# Mutational analysis of a minibinder against a Pandoraea methyltransferase

The starting design is a helical minibinder of 81 residues that lies across a largely helical surface of its target, the methylated-DNA--[protein]-cysteine S-methyltransferase of Pandoraea. All structures and binding effects described here are computed, and none is measured.

Target sequence: MKQAHKIATAIGEIAIESHEGALARLHLPGYLPETLVYSERQTPLSDAVTCQLHEYFAGTRRQFDLPLRLEATPFLRAAWSAICEIGFGRLCSYGDVANRLASRGAARAVGMACRNNPIPLVIPCHRVVAANGALTGFFGGGLSLKQWLIAWEASLLHEDAAPGDGSARPWFGQ

Starting binder sequence: DDKEIEYLSQFLKKLKKFFRKMMKENKGPPEFKKEIKPDHLEELRNALEIIKKMKKGKKLSEIILLALEQFLKFLENKEKQ

Predicted starting complex, target first:
Amino acid sequence: MKQAHKIATAIGEIAIESHEGALARLHLPGYLPETLVYSERQTPLSDAVTCQLHEYFAGTRRQFDLPLRLEATPFLRAAWSAICEIGFGRLCSYGDVANRLASRGAARAVGMACRNNPIPLVIPCHRVVAANGALTGFFGGGLSLKQWLIAWEASLLHEDAAPGDGSARPWFGQ
Amino acid sequence: DDKEIEYLSQFLKKLKKFFRKMMKENKGPPEFKKEIKPDHLEELRNALEIIKKMKKGKKLSEIILLALEQFLKFLENKEKQ
């Protein structure tokens, strides 16, 4: 069963598309398709997405735990899986991601996987940058949102380095 | 030196508080820019100068440098008024 829901978030209204209880697409503010027909009734999935997005933007969630439905080539699924391994507040280059892929994908092909990302935020393509630090477009959100997300996540890692949480060393050199 | 590390620590705490405040008020990226004052930009530029000095001589988180450089670019973007 395919369903769509609108979700109010701190960055604006998003839309999700679900299929058989799994998240299939996420549309960022300003990019909601006009052709979507929204369900008025919440589902366990729409509630989970709403809760986890609220926690993410409140700074209390760093990993999403949501069932995903990704209909794509084996390469795209492998690329998105590798991108999901990039932790909160971390960054990798397109080349770094390409090196993790078994088939030696080119950095350009990883860039295409980022541009074709069906579920931004949950598949964190905003954490992928060029080797020189330059940014390319972010699926459905544009460059400005990508810049903000990178800074937002980085700001919270300093708090995690605070005493008492057992985290590793601070971000500064020792 | 220890004074520069303390400045960065306090700056990052201030930045985190600012982000949390904006998110509590549902002020996403467009409204976020409107809350930034010239003092905030000056503090960010000062922090970047310190980080560049530390990176030059020691291991330092390249993630922090890149993230703050991107944040400065976000704030300087005039596309949203």

In the binder's first helix, Phe19 and Met23 rest on target Trp148 and Trp152, and Leu12 on target His158. In its fourth helix, Leu66, Gln70, Phe71 and Phe74 cover a stretch from target Leu91 to Ala151. Each design mutates the parent sequence, meaning the best binder so far.

## 1. K33P and K59E

When introduced together, K33P and K59E are predicted to impair binding. Binder Lys33 only grazes target Ser144, Lys59 has no stable partner, and the mutant cannot be placed reliably. Proline may disturb the second helix, but neither mutation is isolated.

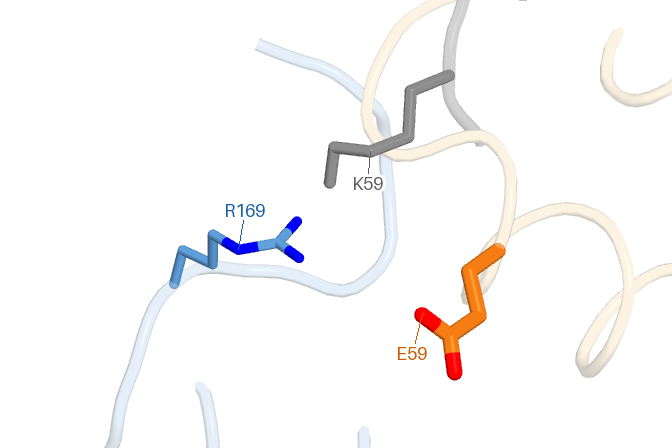
K59E overlaid on the parent pose near target Arg169, with the old side chain gray, the new one orange and the target blue. These views use one predicted model apiece and draw its polar contacts as dashes; the description keeps to bonds found in a majority of the models.

## 2. K73H

The complex bearing K73H is likely looser than the parent's. Lys73, in the fourth helix, merely brushes target Gln147, and so faint a contact does not explain why the mutant's pose becomes uncertain.

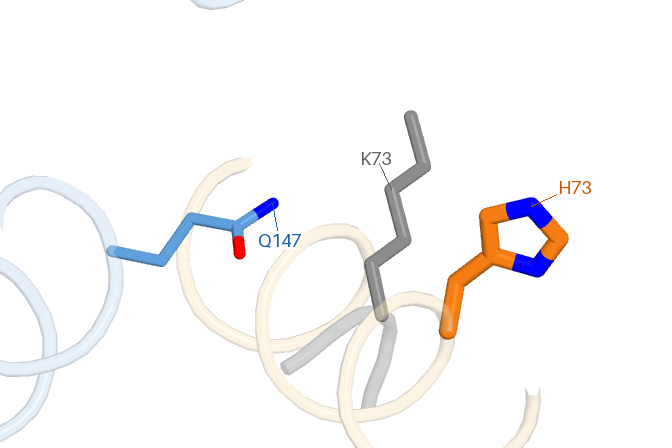
K73H with target Gln147.

## 3. L12G, K13I and A67K

Against the parent sequence, L12G with K13I and A67K is predicted to be far worse. No dependable pose emerges. Glycine removes the side chain that covers target His158, which binder Lys13 only skims. Lysine at 67 may also be too long and polar beside target Ile150, Ala151 and Ala154.

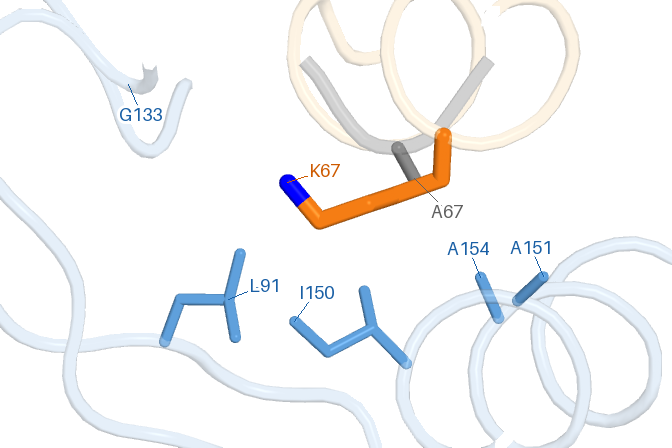
A67K with target Leu91, Gly133, Ile150, Ala151 and Ala154.

## 4. K13F and I63D

Introducing K13F and I63D greatly improves predicted binding. Binder Phe13 packs against target Pro163. Whereas Ile63 only grazes target Gly89, Asp63 forms a salt bridge with target Arg90 and a hydrogen bond to the Leu91 backbone, packing against both. The pose shifts, and target Trp171 passes from the binder's fourth helix to its first. A carboxylate plausibly suits this polar loop better than isoleucine, although the mutations share the credit. Both enter the parent sequence.

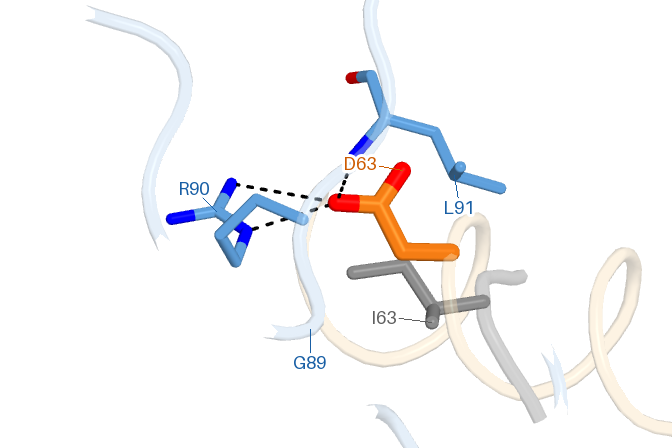
I63D with target Gly89, Arg90 and Leu91.

## 5. F13K, D39E and D63E

With F13K, D39E and D63E, the complex is expected to be much looser. Binder residue 13 loses target Pro163, and residue 39 its faint contact with target Arg169. Glu63 still touches target Arg90 in a shifted pose, but without the salt bridge or hydrogen bond, suggesting that length matters here as well as charge.

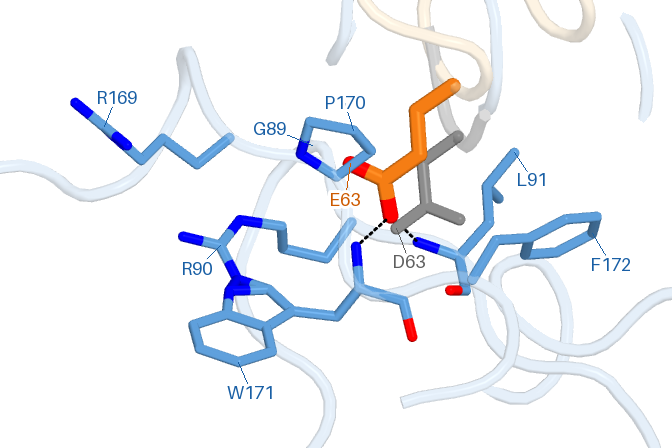
D63E with target Gly89, Arg90, Leu91 and Arg169 to Phe172.

## 6. S61Y

Compared with the parent, S61Y is predicted to bind better. Binder Ser61 has no lasting contact, whereas tyrosine reaches target Phe172. The binder shifts, giving up contacts with target Trp171 while its Leu60 and Ile64 regain Phe172. The ring probably extends this hydrophobic patch, and the mutation is carried forward.

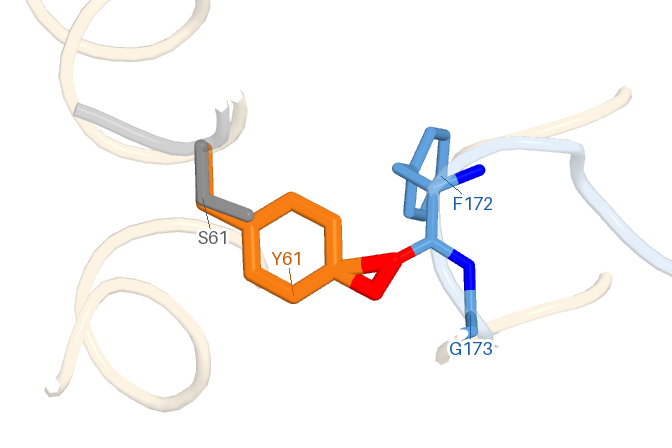
S61Y with target Phe172 and Gly173.

## 7. L12A, F13L and R20F

In this binder, L12A, F13L and R20F sharply impair predicted binding. The original residues all pack from the first helix: Leu12 against target His158 and Phe172, Phe13 against Pro163, and Arg20 against Leu156. The mutant has no trustworthy pose, perhaps because smaller side chains at 12 and 13 cover less surface.

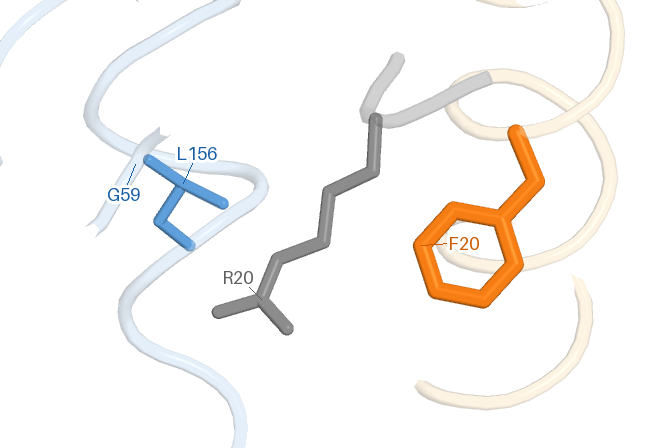
R20F overlaid on the parent pose, with target Gly59 and Leu156.

## 8. E6S, K16L and F74N

The complex carrying E6S, K16L and F74N is likely much looser. Its placement is unresolved. Binder Glu6 hydrogen-bonds to the target's Gly164 backbone, and Lys16 bonds to the His158 backbone and pairs with Asp160, which leucine cannot do. Asparagine also removes the ring resting on target Trp148. Any of these losses could contribute.

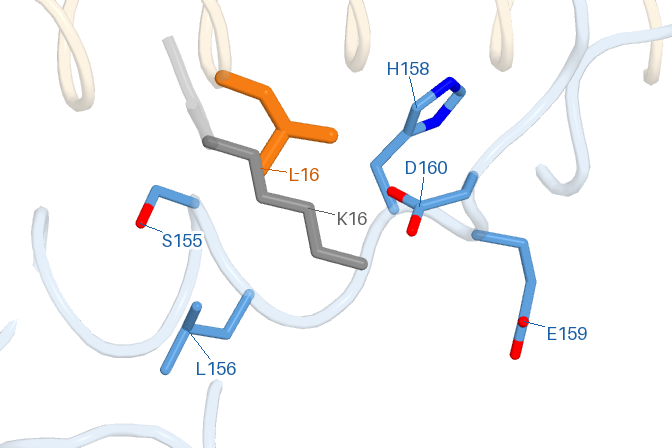
K16L overlaid on the parent pose, with target Ser155, Leu156 and His158 to Asp160.

## 9. S9D

Relative to the parent, S9D is computed to be worse. Binder Ser9 hydrogen-bonds to target His158 through both backbone and side chain. Aspartate keeps the backbone bond and meets target Trp171, but the side-chain bond disappears, as do contacts with target Gly164 and Pro163. A small hydroxyl seems the better fit.

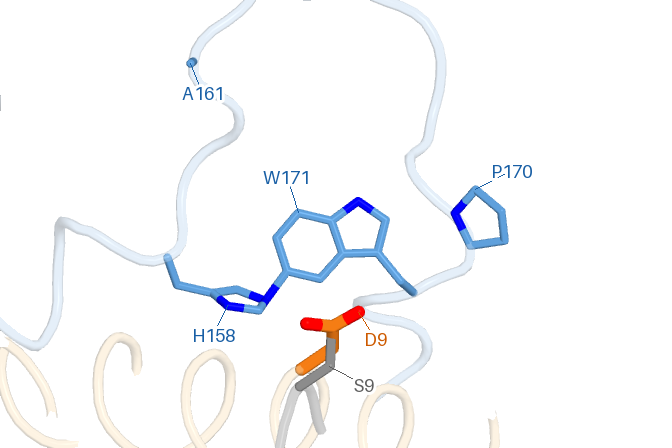
S9D with target His158, Ala161, Pro170 and Trp171.

## 10. I5V and K27F

Once introduced, I5V and K27F are predicted to weaken binding greatly. Binder Ile5 has no regular partner, and Lys27, in a loop, only skims target Ala10. These contacts do not explain why no credible pose remains.

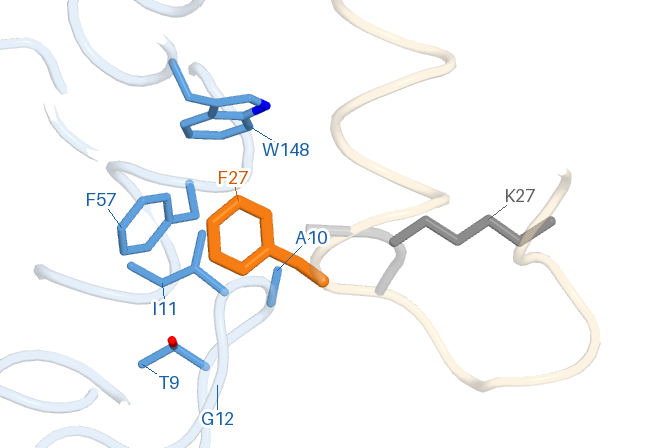
K27F overlaid on the parent pose, with target Thr9 to Gly12, Phe57 and Trp148.

## 11. I5W, L15Y and G28W

The modelled complex with I5W, L15Y and G28W is much looser than the parent's. Binder Ile5 lies clear of the target, but Leu15 packs against target Ser155 and Gly28 makes a backbone hydrogen bond with target Ala10. The mutant's position is uncertain, possibly because large rings crowd these close approaches.

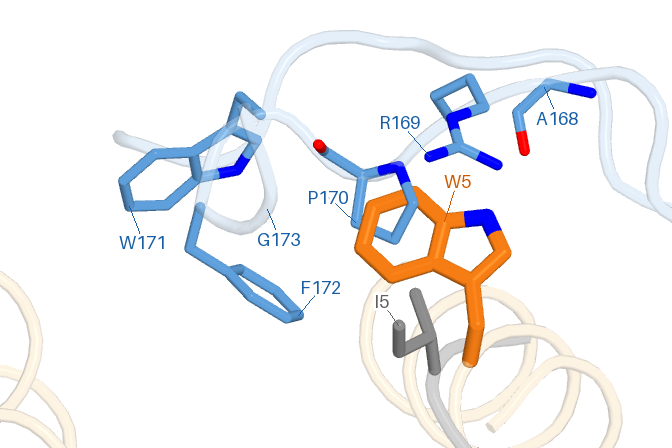
I5W overlaid on the parent pose, with target Ala168 to Gly173.

## 12. N26L

Set against the parent, N26L is predicted to be far worse. Leucine packs against target Ala10, which Asn26 only brushes, but the pose moves and binder Ile64 loses target Phe172. Asparagine may support a loop shape that matters more than the added contact.

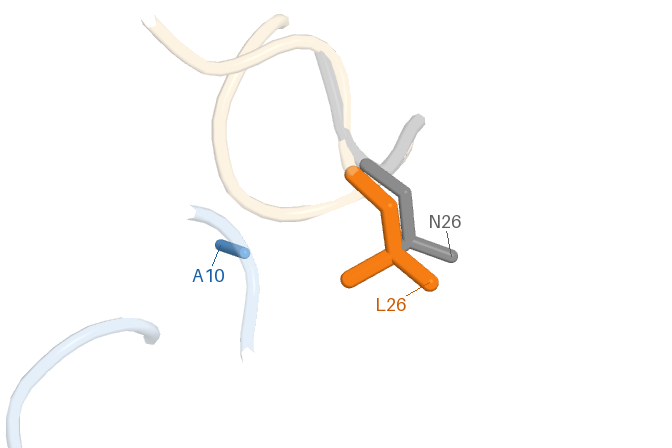
N26L with target Ala10.

## 13. K27P

Introduced alone, K27P severely impairs predicted binding. Binder Lys27 has only marginal contact with target Ala10, yet the mutant cannot be positioned with confidence. As with phenylalanine, the cause may lie in the loop's conformation.

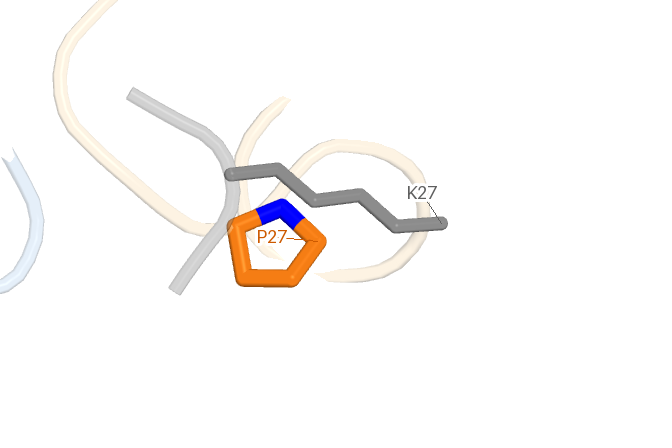
K27P overlaid on the parent pose, with no target residue near enough to be drawn.

## 14. K59E

The complex bearing K59E alone is likely much looser. Binder Lys59 now lies near the like-charged target Arg90, so reversing its charge might seem helpful. However, it also hydrogen-bonds to the target's Leu91 backbone, and glutamate cannot replace it as a donor. This may be why no reliable pose forms.

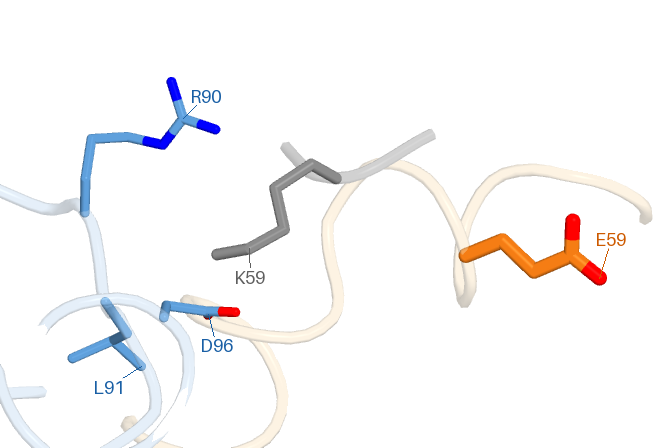
K59E overlaid on the parent pose, with target Arg90, Leu91 and Asp96.

## 15. K16H, M54Y and Q70S

Against the parent, K16H with M54Y and Q70S is predicted to be better. Binder His16 gives up lysine's bonds to target His158 and Asp160, but adds Trp152 to its packing on Ser155 and Leu156. Binder Ser70 keeps target Leu135 and bonds to Gln147 through its own backbone, while residue 54 remains out of contact. In the shifted pose, binder Ile5 replaces Phe13 on target Pro163. The histidine ring may suit this nonpolar patch, but its effect is not isolated. All three mutations are retained.

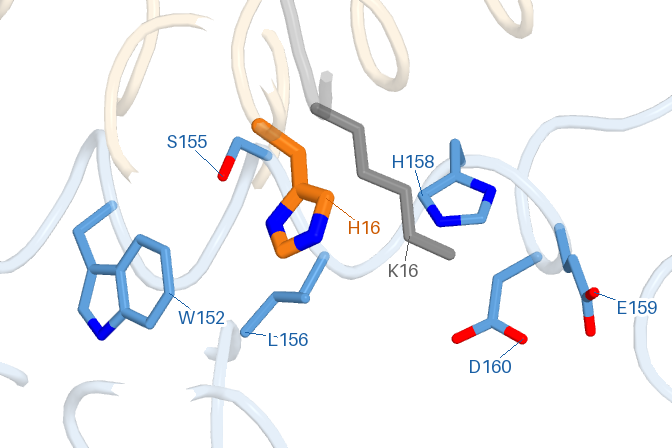
K16H with target Trp152, Ser155, Leu156 and His158 to Asp160.

## 16. N26L and L66F

Adding N26L and L66F is predicted to impair binding greatly. Binder Leu26 just reaches target Ala10, and Phe66 adds target Val129 and Leu135 to the Leu91 and Gly133 that leucine covers. Since N26L is unfavorable alone in an earlier parent, the larger ring cannot be judged separately.

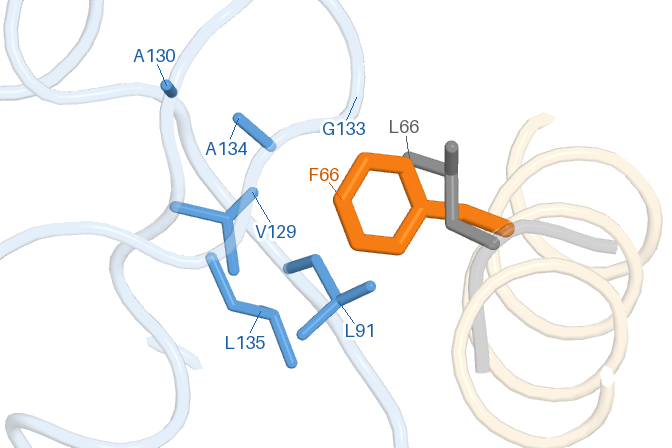
L66F with target Leu91, Val129, Ala130 and Gly133 to Leu135.

## 17. K27P, K73E and N77K

With K27P, K73E and N77K, a much looser complex is expected. Of these binder positions only Lys73 touches the target, lightly at Gln147, yet the mutant has no well-defined pose. K27P may suffice, given its earlier result.

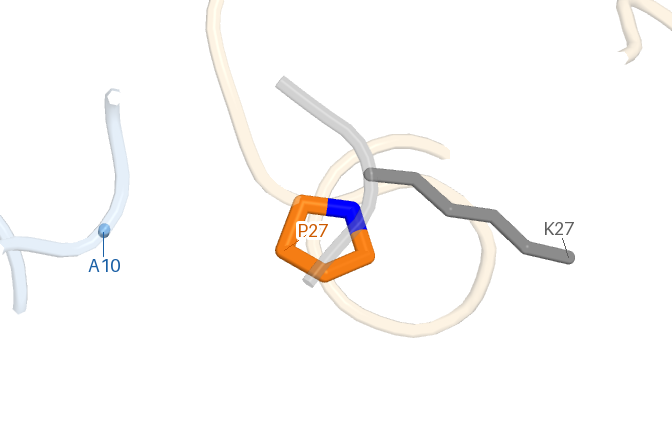
K27P with target Ala10.

## 18. H16Q and N26L

Compared with the parent, H16Q with N26L is predicted to be far worse. Binder Gln16 keeps target Leu156 and hydrogen-bonds to Glu159, but leaves Trp152 and Ser155 as the pose shifts. Residue 26 has no stable contact before or after. The lost packing may matter, although N26L again confounds the comparison.

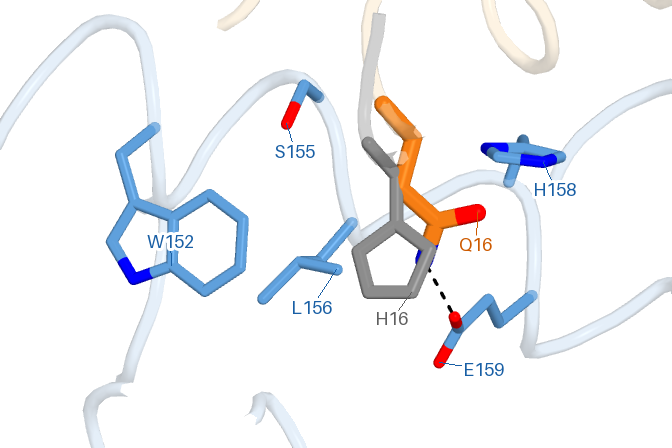
H16Q with target Trp152, Ser155, Leu156, His158 and Glu159.

## The final design and what the target favors

Design 15 is the best overall, with a confidently modelled interface and far better predicted binding than the start. It carries K13F, K16H, M54Y, S61Y, I63D and Q70S.

Final binder sequence: DDKEIEYLSQFLFKLHKFFRKMMKENKGPPEFKKEIKPDHLEELRNALEIIKKYKKGKKLYEDILLALESFLKFLENKEKQ

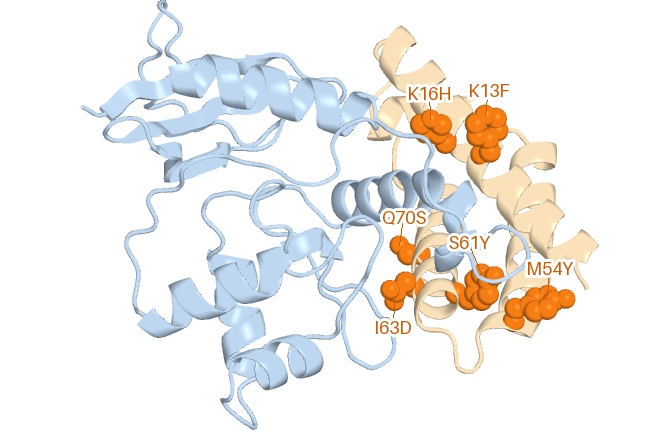
The final complex, with the target pale blue, the binder pale orange and side chains that differ from the start as orange spheres.

The predictions favor a hydrophobic center, with binder Phe19, Met23, Phe32, Phe71 and Phe74 spread over target Trp148, Ala151 and Trp152, although none is tested singly. Along the first helix, they favor a small hydroxyl at 9 and bulky nonpolar residues at 12 and 13 beside target His158, and tentatively histidine at 16 against Trp152. In the fourth helix, they favor a donor at 59 and a short carboxylate at 63 for target Arg90 and Leu91, and probably small residues at 67 and 70. Tyrosine is favored at 61, where it finally rests on target Ala161.

They disfavor acidic residues at binder positions 9 and 59, histidine at 73, and leucine at 26 or proline at 27 in the loop. Neither an added contact nor an apparently complementary charge ensures better predicted binding.